# Mutating a minibinder against a type I restriction modification specificity protein

The target is a bacterial type I restriction modification DNA specificity domain-containing protein.

Target sequence: MTNLYTGNSINATQKQLYFSSGVGINYIATKDVDFNGNITYDNGIKIPDTYLDGFKISQPQSILLCLEGGSAGRKIGMLDQIVCFGNKLCSLSFYSGNNKFLYYFLQSPQFLNDFKENKSGIIGGVSLKNLGNISIPLVPLTEQARISQRVEQLFEKVNQF

Starting binder sequence: MNKKIKKLKKLVEEYAEKDKDLARLAAGAFRVYGIKYSDNPKIREEVYEESEKLHEKFKKKLQ

Structure prediction before any mutation:
């Protein structure tokens, strides 16, 4: 079972008046997620505590996935801090599962082909409802952790190379 | 593809041959880390292509 939600839009006036002070939780827009899986946190836009009631928050280890435009499905990254984020991004996490396993699955051709087939409209996007209908493999939690650990070990071997 | 991406592919394939659950995620795992080593869009597209090949290879094995 996955927790799925999109973030909040902010306009240029709000950015200038309220969110450019350097205080608060980082706000991540689509431009802050690159095509290599990196998320830039220090973009100058932060949501102060006094405005947080109006904003959705995502946690470290959650995944941000772009749902709209030409970058949909291709801009994706795993968070390492608490953030607010834009309405074109979806936060994904397991309620009870390994989010690294989820991250690897979301970049598999199996998921990406299903994601692509669920794009609709002229602008090209995937609705939150249609995203929630994409099948995720039923793998026990202990196997999710084992697989994720094995993949990380492979990455570490290559990283040292 | 550069040397790190080629080594990543080889290791992912080797382990996926021995582990059915890893074989299910081999393509995704390769893509996640392969794009981190991609210096430009052309190499990143090569990673996407190789990820598709890994998917098809292990899809047949898992049937």
């Amino acid at each position: 079972m996955t927790n799925l939600y999109t973030g909040n839009s902010i306009n240029a006036t709000q950015k200038q008046l309220y969110f450019s002070s350097g205080v608060g939780i980082n706000y991540i827009a689509t431009k802050d997620v690159d095509f290599n899986g990196n998320i830039t946190y220090d973009n100058g836009i932060k949501i102060p505590d006094t405005y947080l009631d109006g904003f959705k928050i995502s946690q470290p280890q959650s995944i941000l996935l772009c749902l709209e435009g030409g970058s949909a499905g291709r801009k994706i990254g795993m968070l390492d801090q608490i953030v607010c984020f834009g309405n074109k991004l979806c936060s994904l996490s397991f309620y009870s599962g390994n989010n690294k396993f989820l991250y690897y699955f979301l970049q598999s051709p199996q998921f990406l082909n299903d994601f692509k087939e669920n794009k609709s409209g002229i602008i090209g996007g995937v609705s939150l409802k249609n995203l929630g209908n994409i099948s995720i493999p039923l793998v026990p939690l202990t196997e999710q952790a084992r697989i994720s650990q094995r993949v990380e070990q492979l990455f570490e071997k290559v990283n040292q190379f | 593809m550069n040397k790190k991406i080629k080594k990543l592919k080889k290791l992912v394939e080797e382990y996926a041959e021995k582990d059915k659950d890893l074989a299910r995620l081999a393509a995704g795992a390769f893509r996640v880390y392969g794009i981190k080593y991609s210096d430009n869009p052309k190499i990143r597209e090569e990673v996407y292509e190789e990820s598709e090949k890994l998917h098809e290879k292990f899809k047949k094995k898992l049937q």

Every structure and every effect on binding described here is predicted by computation rather than measured.

## Round 1: K4P

K4P, in the binder's first helix, is predicted to weaken binding. The lysine lies against target V158 and F161 and hydrogen bonds to the backbone of N159, whereas proline only grazes V158. Binder Y37 also loses its bond to that backbone. Proline lacks both lysine's reach and its hydrogen bond donor, which probably explains the cost. The starting design is kept.

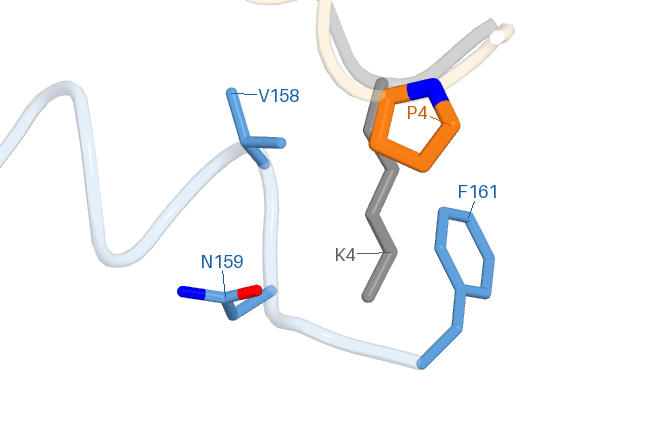
K4P with target V158, N159 and F161, showing the old side chain in gray, the new one in orange and target residues in blue. The close-ups each come from a single predicted structure, whose polar contacts are dashed; the text follows the consensus of the predictions, so the two can differ.

## Round 2: Y15F, R24Y, A27G, G28A

With Y15F in helix 1 and R24Y, A27G and G28A in helix 2, the design is less likely to bind, by the model. Removing the hydroxyl at binder position 15 ends a hydrogen bond to target K157, and G27 has little contact with target P109. Y24 gains target F101 and A28 meets target S108, but binder D19 loses its salt bridge to target R146. These effects cannot be separated, and all four mutations are dropped.

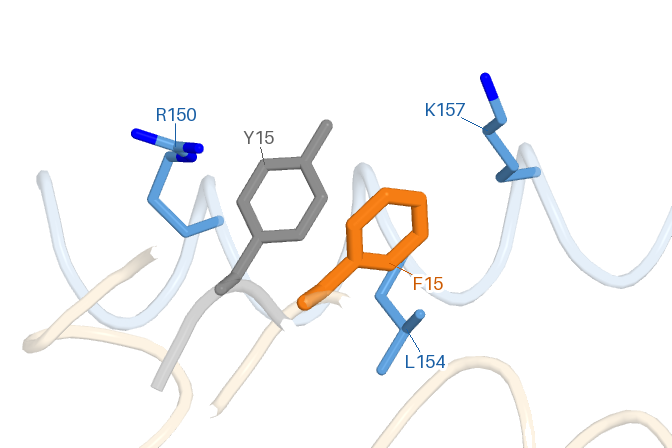
Y15F with target R150, L154 and K157.

## Round 3: I35L

I35L, late in helix 2, is predicted to be advantageous. Both residues rest against target N36 and hydrogen bond to it through their backbone, so the local contacts do not explain the gain. Elsewhere, binder R31 gains a hydrogen bond to target Q107, while binder E45 loses a salt bridge to target R74. Leucine, branching farther from the backbone, may simply suit the helix better. This variant becomes the best design so far.

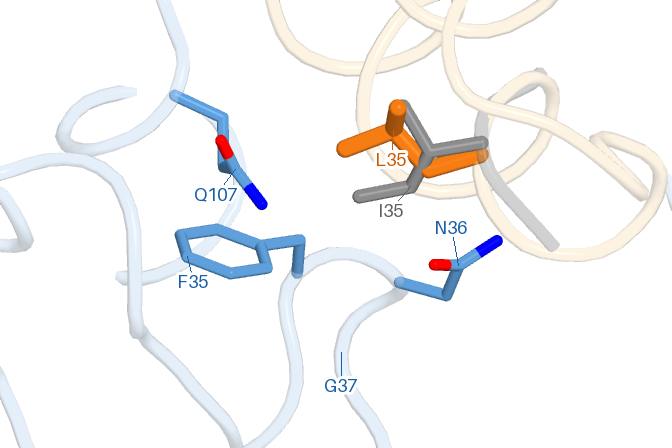
I35L with target F35, N36, G37 and Q107.

## Round 4: Y15V, A29F, L35T, E52N

Together, Y15V, A29F, L35T and E52N are predicted to be severely damaging. V15 keeps target L154 but no longer reaches R150 or K157. T35 retains only its backbone bond to target N36, and N52, in helix 3, draws away from target P109. F29 adds a contact with target L154, which apparently cannot make up for thinner contacts on all three helices, or is itself too bulky.

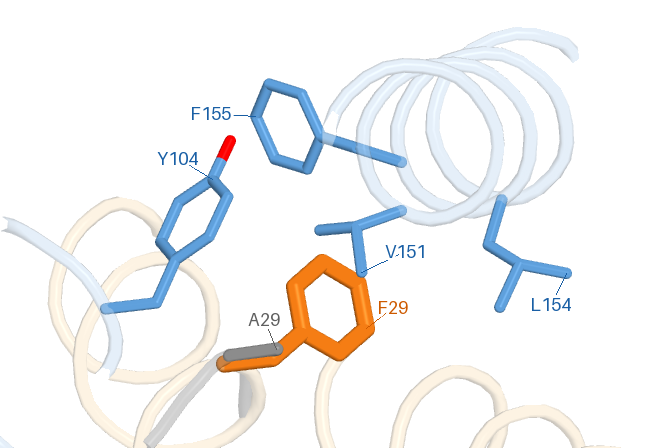
A29F with target Y104, V151, L154 and F155.

## Round 5: A27Y

A27Y alone is predicted to weaken binding greatly. The alanine, midway along helix 2, sits against target P109, and tyrosine reaches S108 as well. However, binder L25 loses target Y104, and binder R31 loses its bond to target Q107. A large ring here probably disturbs the seating of the helix, costing more than the added contact returns.

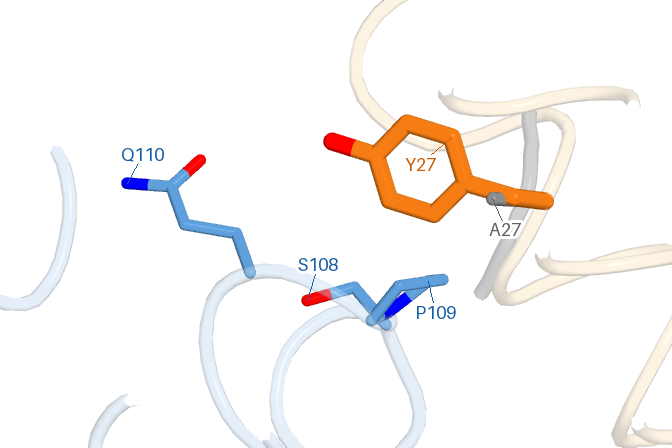
A27Y with target S108, P109 and Q110.

## Round 6: G28E, Y33N, L35K, S38A

The model finds a design carrying G28E, Y33N, L35K and S38A much less likely to bind. E28 presses against target Y104 and S108, putting a charge where it may be poorly hydrated. N33 keeps target F155 but gives up Y104 and V151. K35 adds a hydrogen bond to target Q107, and A38 preserves the backbone bond to target N36. The glutamate is a plausible culprit, though it is not tested alone.

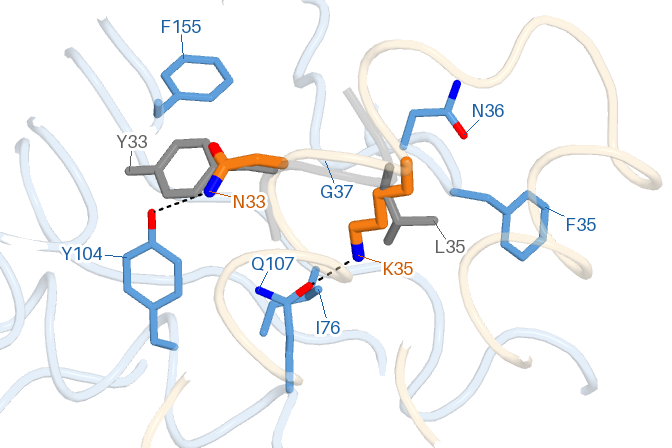
L35K and Y33N with target residues including N36, Y104, Q107 and F155.

## Round 7: G28A

By itself, G28A is predicted to be damaging. The glycine lets helix 2 pass close to target Y104, Q107 and S108 with only light contact. Alanine's methyl group bears on Y104 and S108, and distant contacts rearrange: binder D19 and E45 gain salt bridges, while binder K4 loses target V158 and N159. The likely lesson is that even a methyl group is too much here.

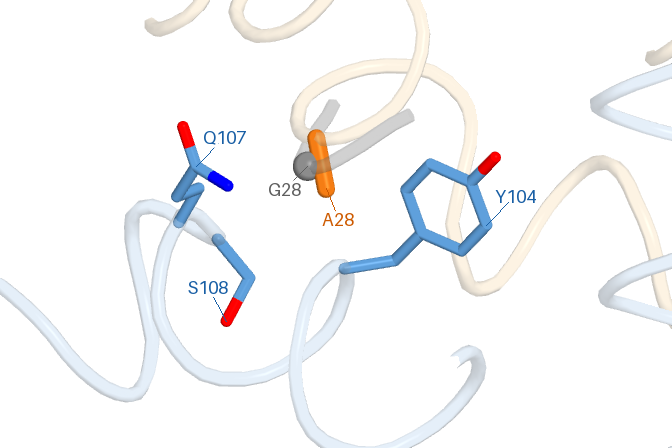
G28A with target Y104, Q107 and S108.

## Round 8: K7S, V12G, L25E, E52D

K7S, V12G, L25E and E52D are predicted to weaken binding sharply. Binder L25 occupies a hydrophobic patch formed by target F101, Y104, F105 and I147. Glutamate keeps these neighbors and bonds to the F105 backbone, but burying a carboxylate is probably expensive. S7 trades target F161 for V158, D52 hardly reaches target P109, and G12 may loosen helix 1, so the blame could be shared.

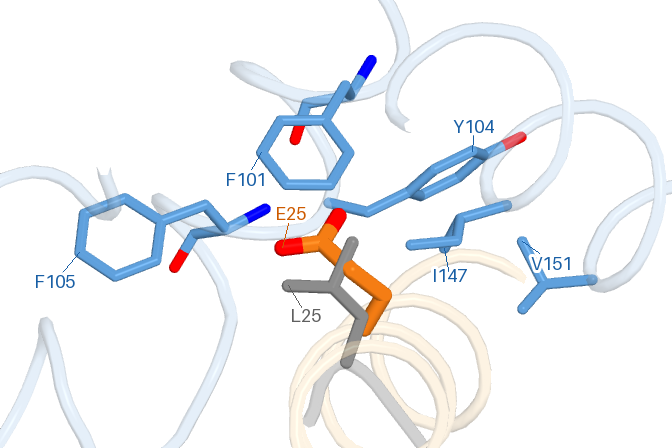
L25E with target F101, Y104, F105, I147 and V151.

## Round 9: V12Y, G28L, R31S, S38H

Combining V12Y, G28L, R31S and S38H is predicted to be highly damaging. L28 lodges against target Y104, S108 and V151, and the binder shifts, perhaps to make room. S31 bonds to the backbone of target Q107, Y12 finds no lasting partner, and H38 loses the backbone bond to target N36. Binder Y15 and D19 also lose their polar links to target K157 and R146.

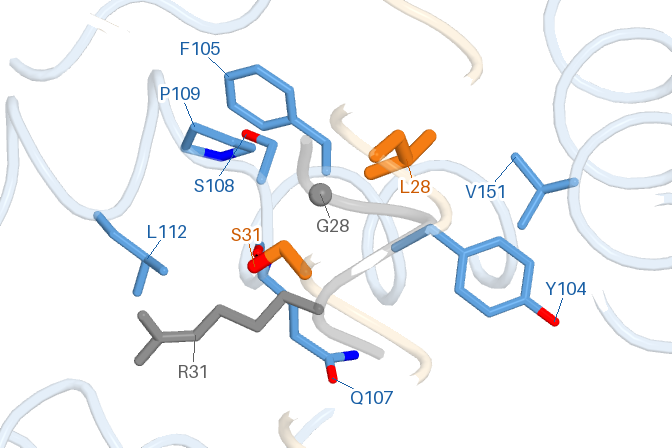
G28L and R31S with target residues including Y104, Q107, S108, P109 and V151.

## Round 10: L25Y

L25Y leaves the design less likely to bind, by the model. Tyrosine keeps target F101 and I147 and reaches P137, but gives up Y104 and F105. The longer, flat side chain with its polar tip seems to fit this hydrophobic patch less well than leucine does. The best design so far still carries only I35L.

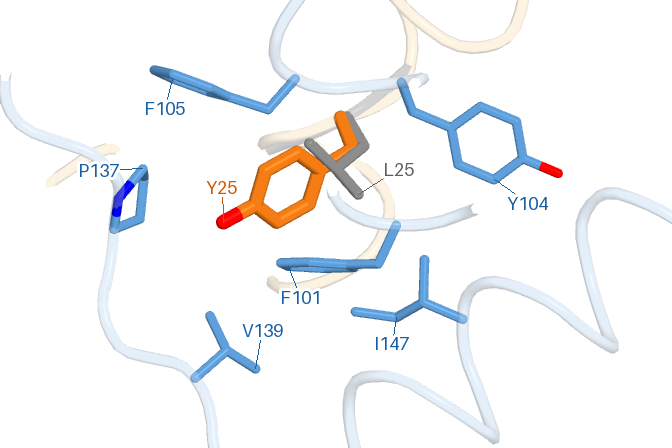
L25Y with target residues including F101, Y104, F105, P137 and I147.

## Round 11: K4F, D19L, G28R, K36L

The set K4F, D19L, G28R and K36L is predicted to be very damaging. The model cannot place this binder reliably, so only the old contacts offer clues. Phenylalanine cannot reproduce the lysine side chain's hydrogen bonding at target N159, and L19 cannot form a salt bridge with target R146. Arginine at binder position 28 brings bulk and charge where even alanine is unfavorable.

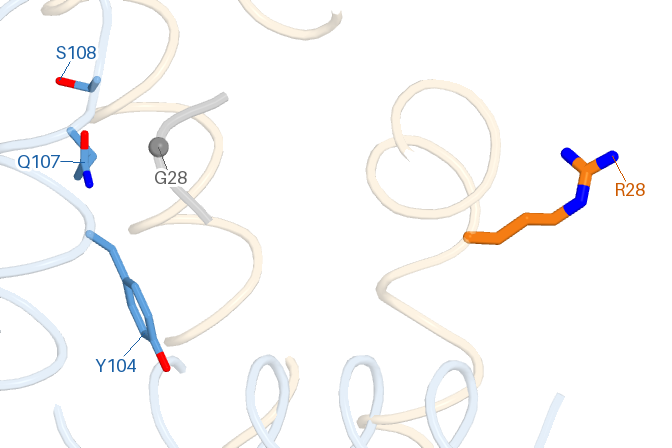
G28R, laid onto the earlier design's pose, with target Y104, Q107 and S108.

## Round 12: Y15F, G28A, R31Y, H55Y

With Y15F, G28A, R31Y and H55Y, binding is predicted to weaken greatly. No dependable arrangement of the complex emerges. G28A is already unfavorable alone, and the new tyrosines may add to the trouble by replacing binder R31, which engages target Q107 and L112, and binder H55, which covers target P109 and Q110.

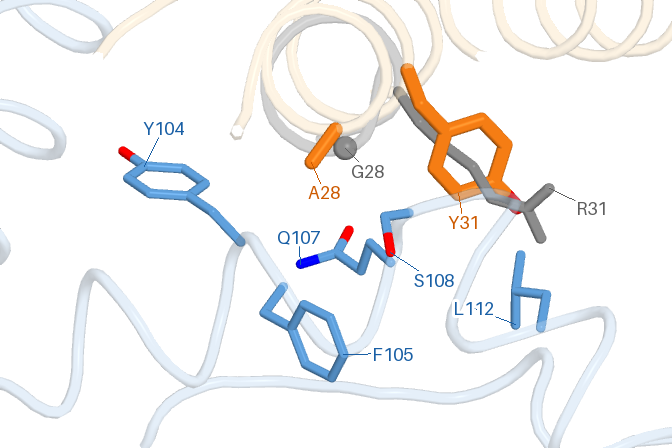
R31Y and G28A with target Y104, F105, Q107, S108 and L112.

## Round 13: K7E, D19L, A27N, K36R

K7E, D19L, A27N and K36R make binding far less likely, by the model. The binder's position is too uncertain for new contacts to be read. D19L removes the charge that pairs with target R146, and A27N puts a larger, polar group beside target P109. Either could matter, as could changing the lysines that lie against target F161 and F155.

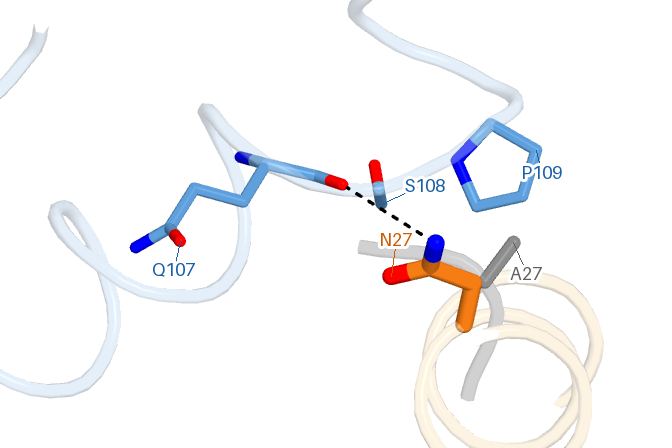
A27N with target Q107, S108 and P109.

## Round 14: L11A

L11A, in helix 1, is predicted to weaken binding. Leucine lies along target K157, whereas alanine only brushes L154 and V158. Binder K4 and Y37 also lose contact with target V158. This position appears to need a longer nonpolar side chain to span the gap to the target's C-terminal helix.

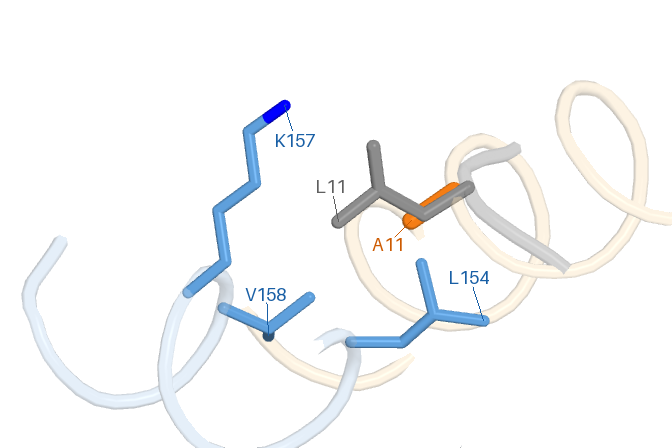
L11A with target L154, K157 and V158.

## Round 15: K3L, K7F, A27V, G28F

Introducing K3L, K7F, A27V and G28F is predicted to be strongly damaging. L3 stays peripheral, F7 covers target V158 and F161, and F28 meets target Y104, F105 and S108. Yet V27 loses target P109, and the salt bridge from binder D19 to target R146 breaks. The ring at position 28 may prop helix 2 away, outweighing the added hydrophobic contact.

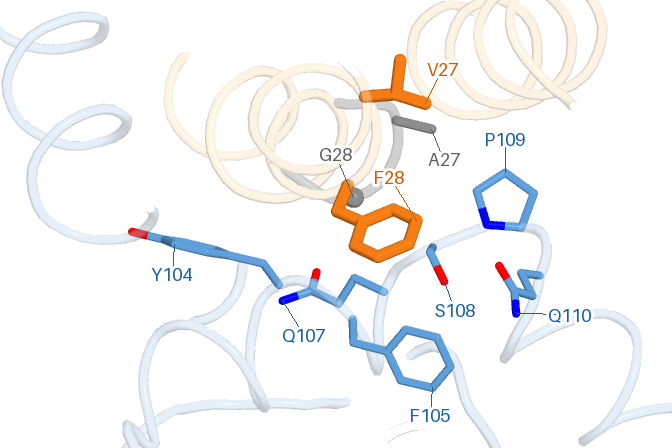
G28F and A27V with target residues including Y104, F105, S108 and P109.

## Round 16: K3V, K7W, L25F, G28L

A design with K3V, K7W, L25F and G28L is much less likely to bind, by the model. Its placement on the target is unresolved. Binder positions 25 and 28 lie about a turn apart and both face target Y104 in the best design so far, so enlarging both plausibly overcrowds that surface.

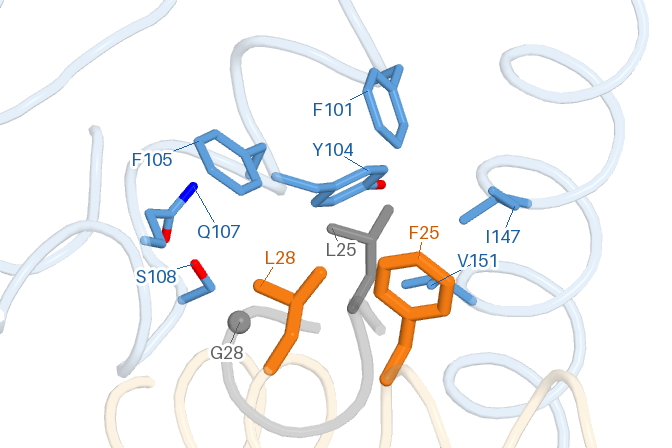
L25F and G28L with target residues including F101, Y104, F105, S108 and I147.

## Round 17: Y15F, L25I, Y33F, S38Y

Y15F, L25I, Y33F and S38Y are predicted to weaken binding severely. The mutated residues keep their nonpolar partners, and Y38 keeps the backbone bond to target N36. The missing hydroxyls cost hydrogen bonds to target K157 and Y104. Elsewhere, binder D21 loses its salt bridge to target R146, and binder R31 loses its bond to target Q107 and its contact with L112. Isoleucine's branching may reseat helix 2, but the contacts only partly explain so large an effect.

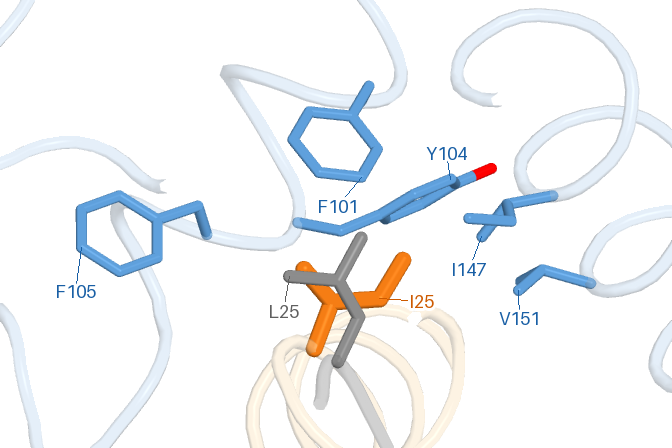
L25I with target F101, Y104, F105, I147 and V151.

## Round 18: K3E, Y15D, Y33G, K36Q

Together, K3E, Y15D, Y33G and K36Q are predicted to strengthen binding. D15 exchanges the hydrogen bond to target K157 for a salt bridge with R150, a good chemical match for this basic stretch. E3 remains peripheral. G33 gives up target Y104 and V151, and both it and Q36 largely release target F155, while binder L8 and L11 gain target F155 and L154, respectively.

The new charge pair and closer packing of helix 1 may explain the gain, although no mutation can be credited alone. All four join I35L in the best design so far.

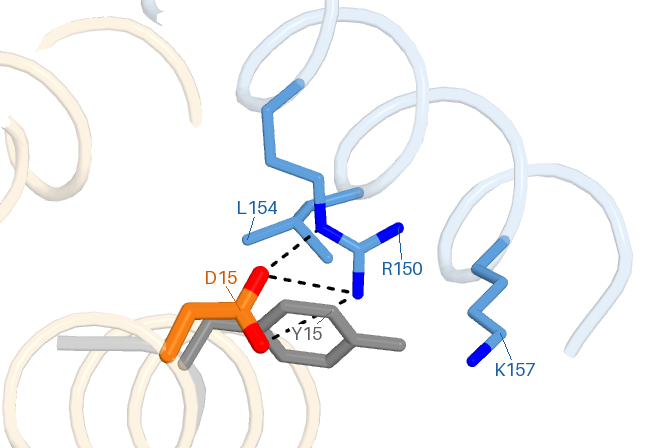
Y15D with target R150, L154 and K157.

## Round 19: R24K

R24K is predicted to be tolerated, leaving binding about the same. The arginine, early in helix 2, has no consistent target partner in this design, and lysine merely skims target L138. Exchanging positive side chains at the rim probably changes little, and arginine is retained.

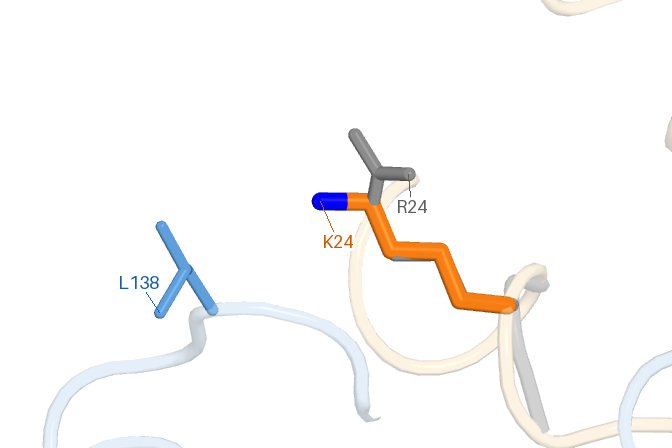
R24K with target L138.

## What this target wants from a binder

The best design overall carries K3E, Y15D, Y33G, I35L and K36Q. By the model, it is far more likely to bind than the starting design, and its interface is predicted with confidence.

Final binder sequence: MNEKIKKLKKLVEEDAEKDKDLARLAAGAFRVGGLQYSDNPKIREEVYEESEKLHEKFKKKLQ

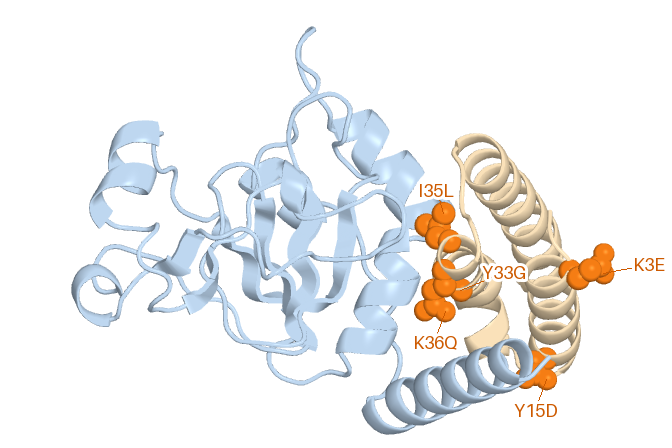
The whole final complex, with the target in pale blue, the binder in pale orange and the side chains that differ from the start as orange spheres.

The predictions favor a closely seated helix 2. That means leucine at binder position 25 against target F101, Y104 and F105, alanine at 27 beside target P109, and glycine at 28. Farther along, binder R31 hydrogen bonds to target Q107, binder V32 sits among the target's aromatic rings, and leucine is preferred to isoleucine at 35, beside target N36.

Along the target's C-terminal helix, the predictions favor binder K4 reaching the backbone of target N159, and leucines at 8 and 11 for nonpolar contact. Binder aspartates 15 and 19 pair with target R150 and R146, though neither is tested alone. Helix 3 adds a salt bridge from E45 to target R74, with E52 and H55 against target P109. Binder position 24 accepts arginine or lysine, and the ring at 33 is dispensable in the final combination.

The predictions argue against any side chain at binder position 28, bulk at 27, a charge or ring at 25, proline at 4 and shortening at 11. Added hydrophobic contact is not expected to help if it keeps helix 2 from lying close to the target.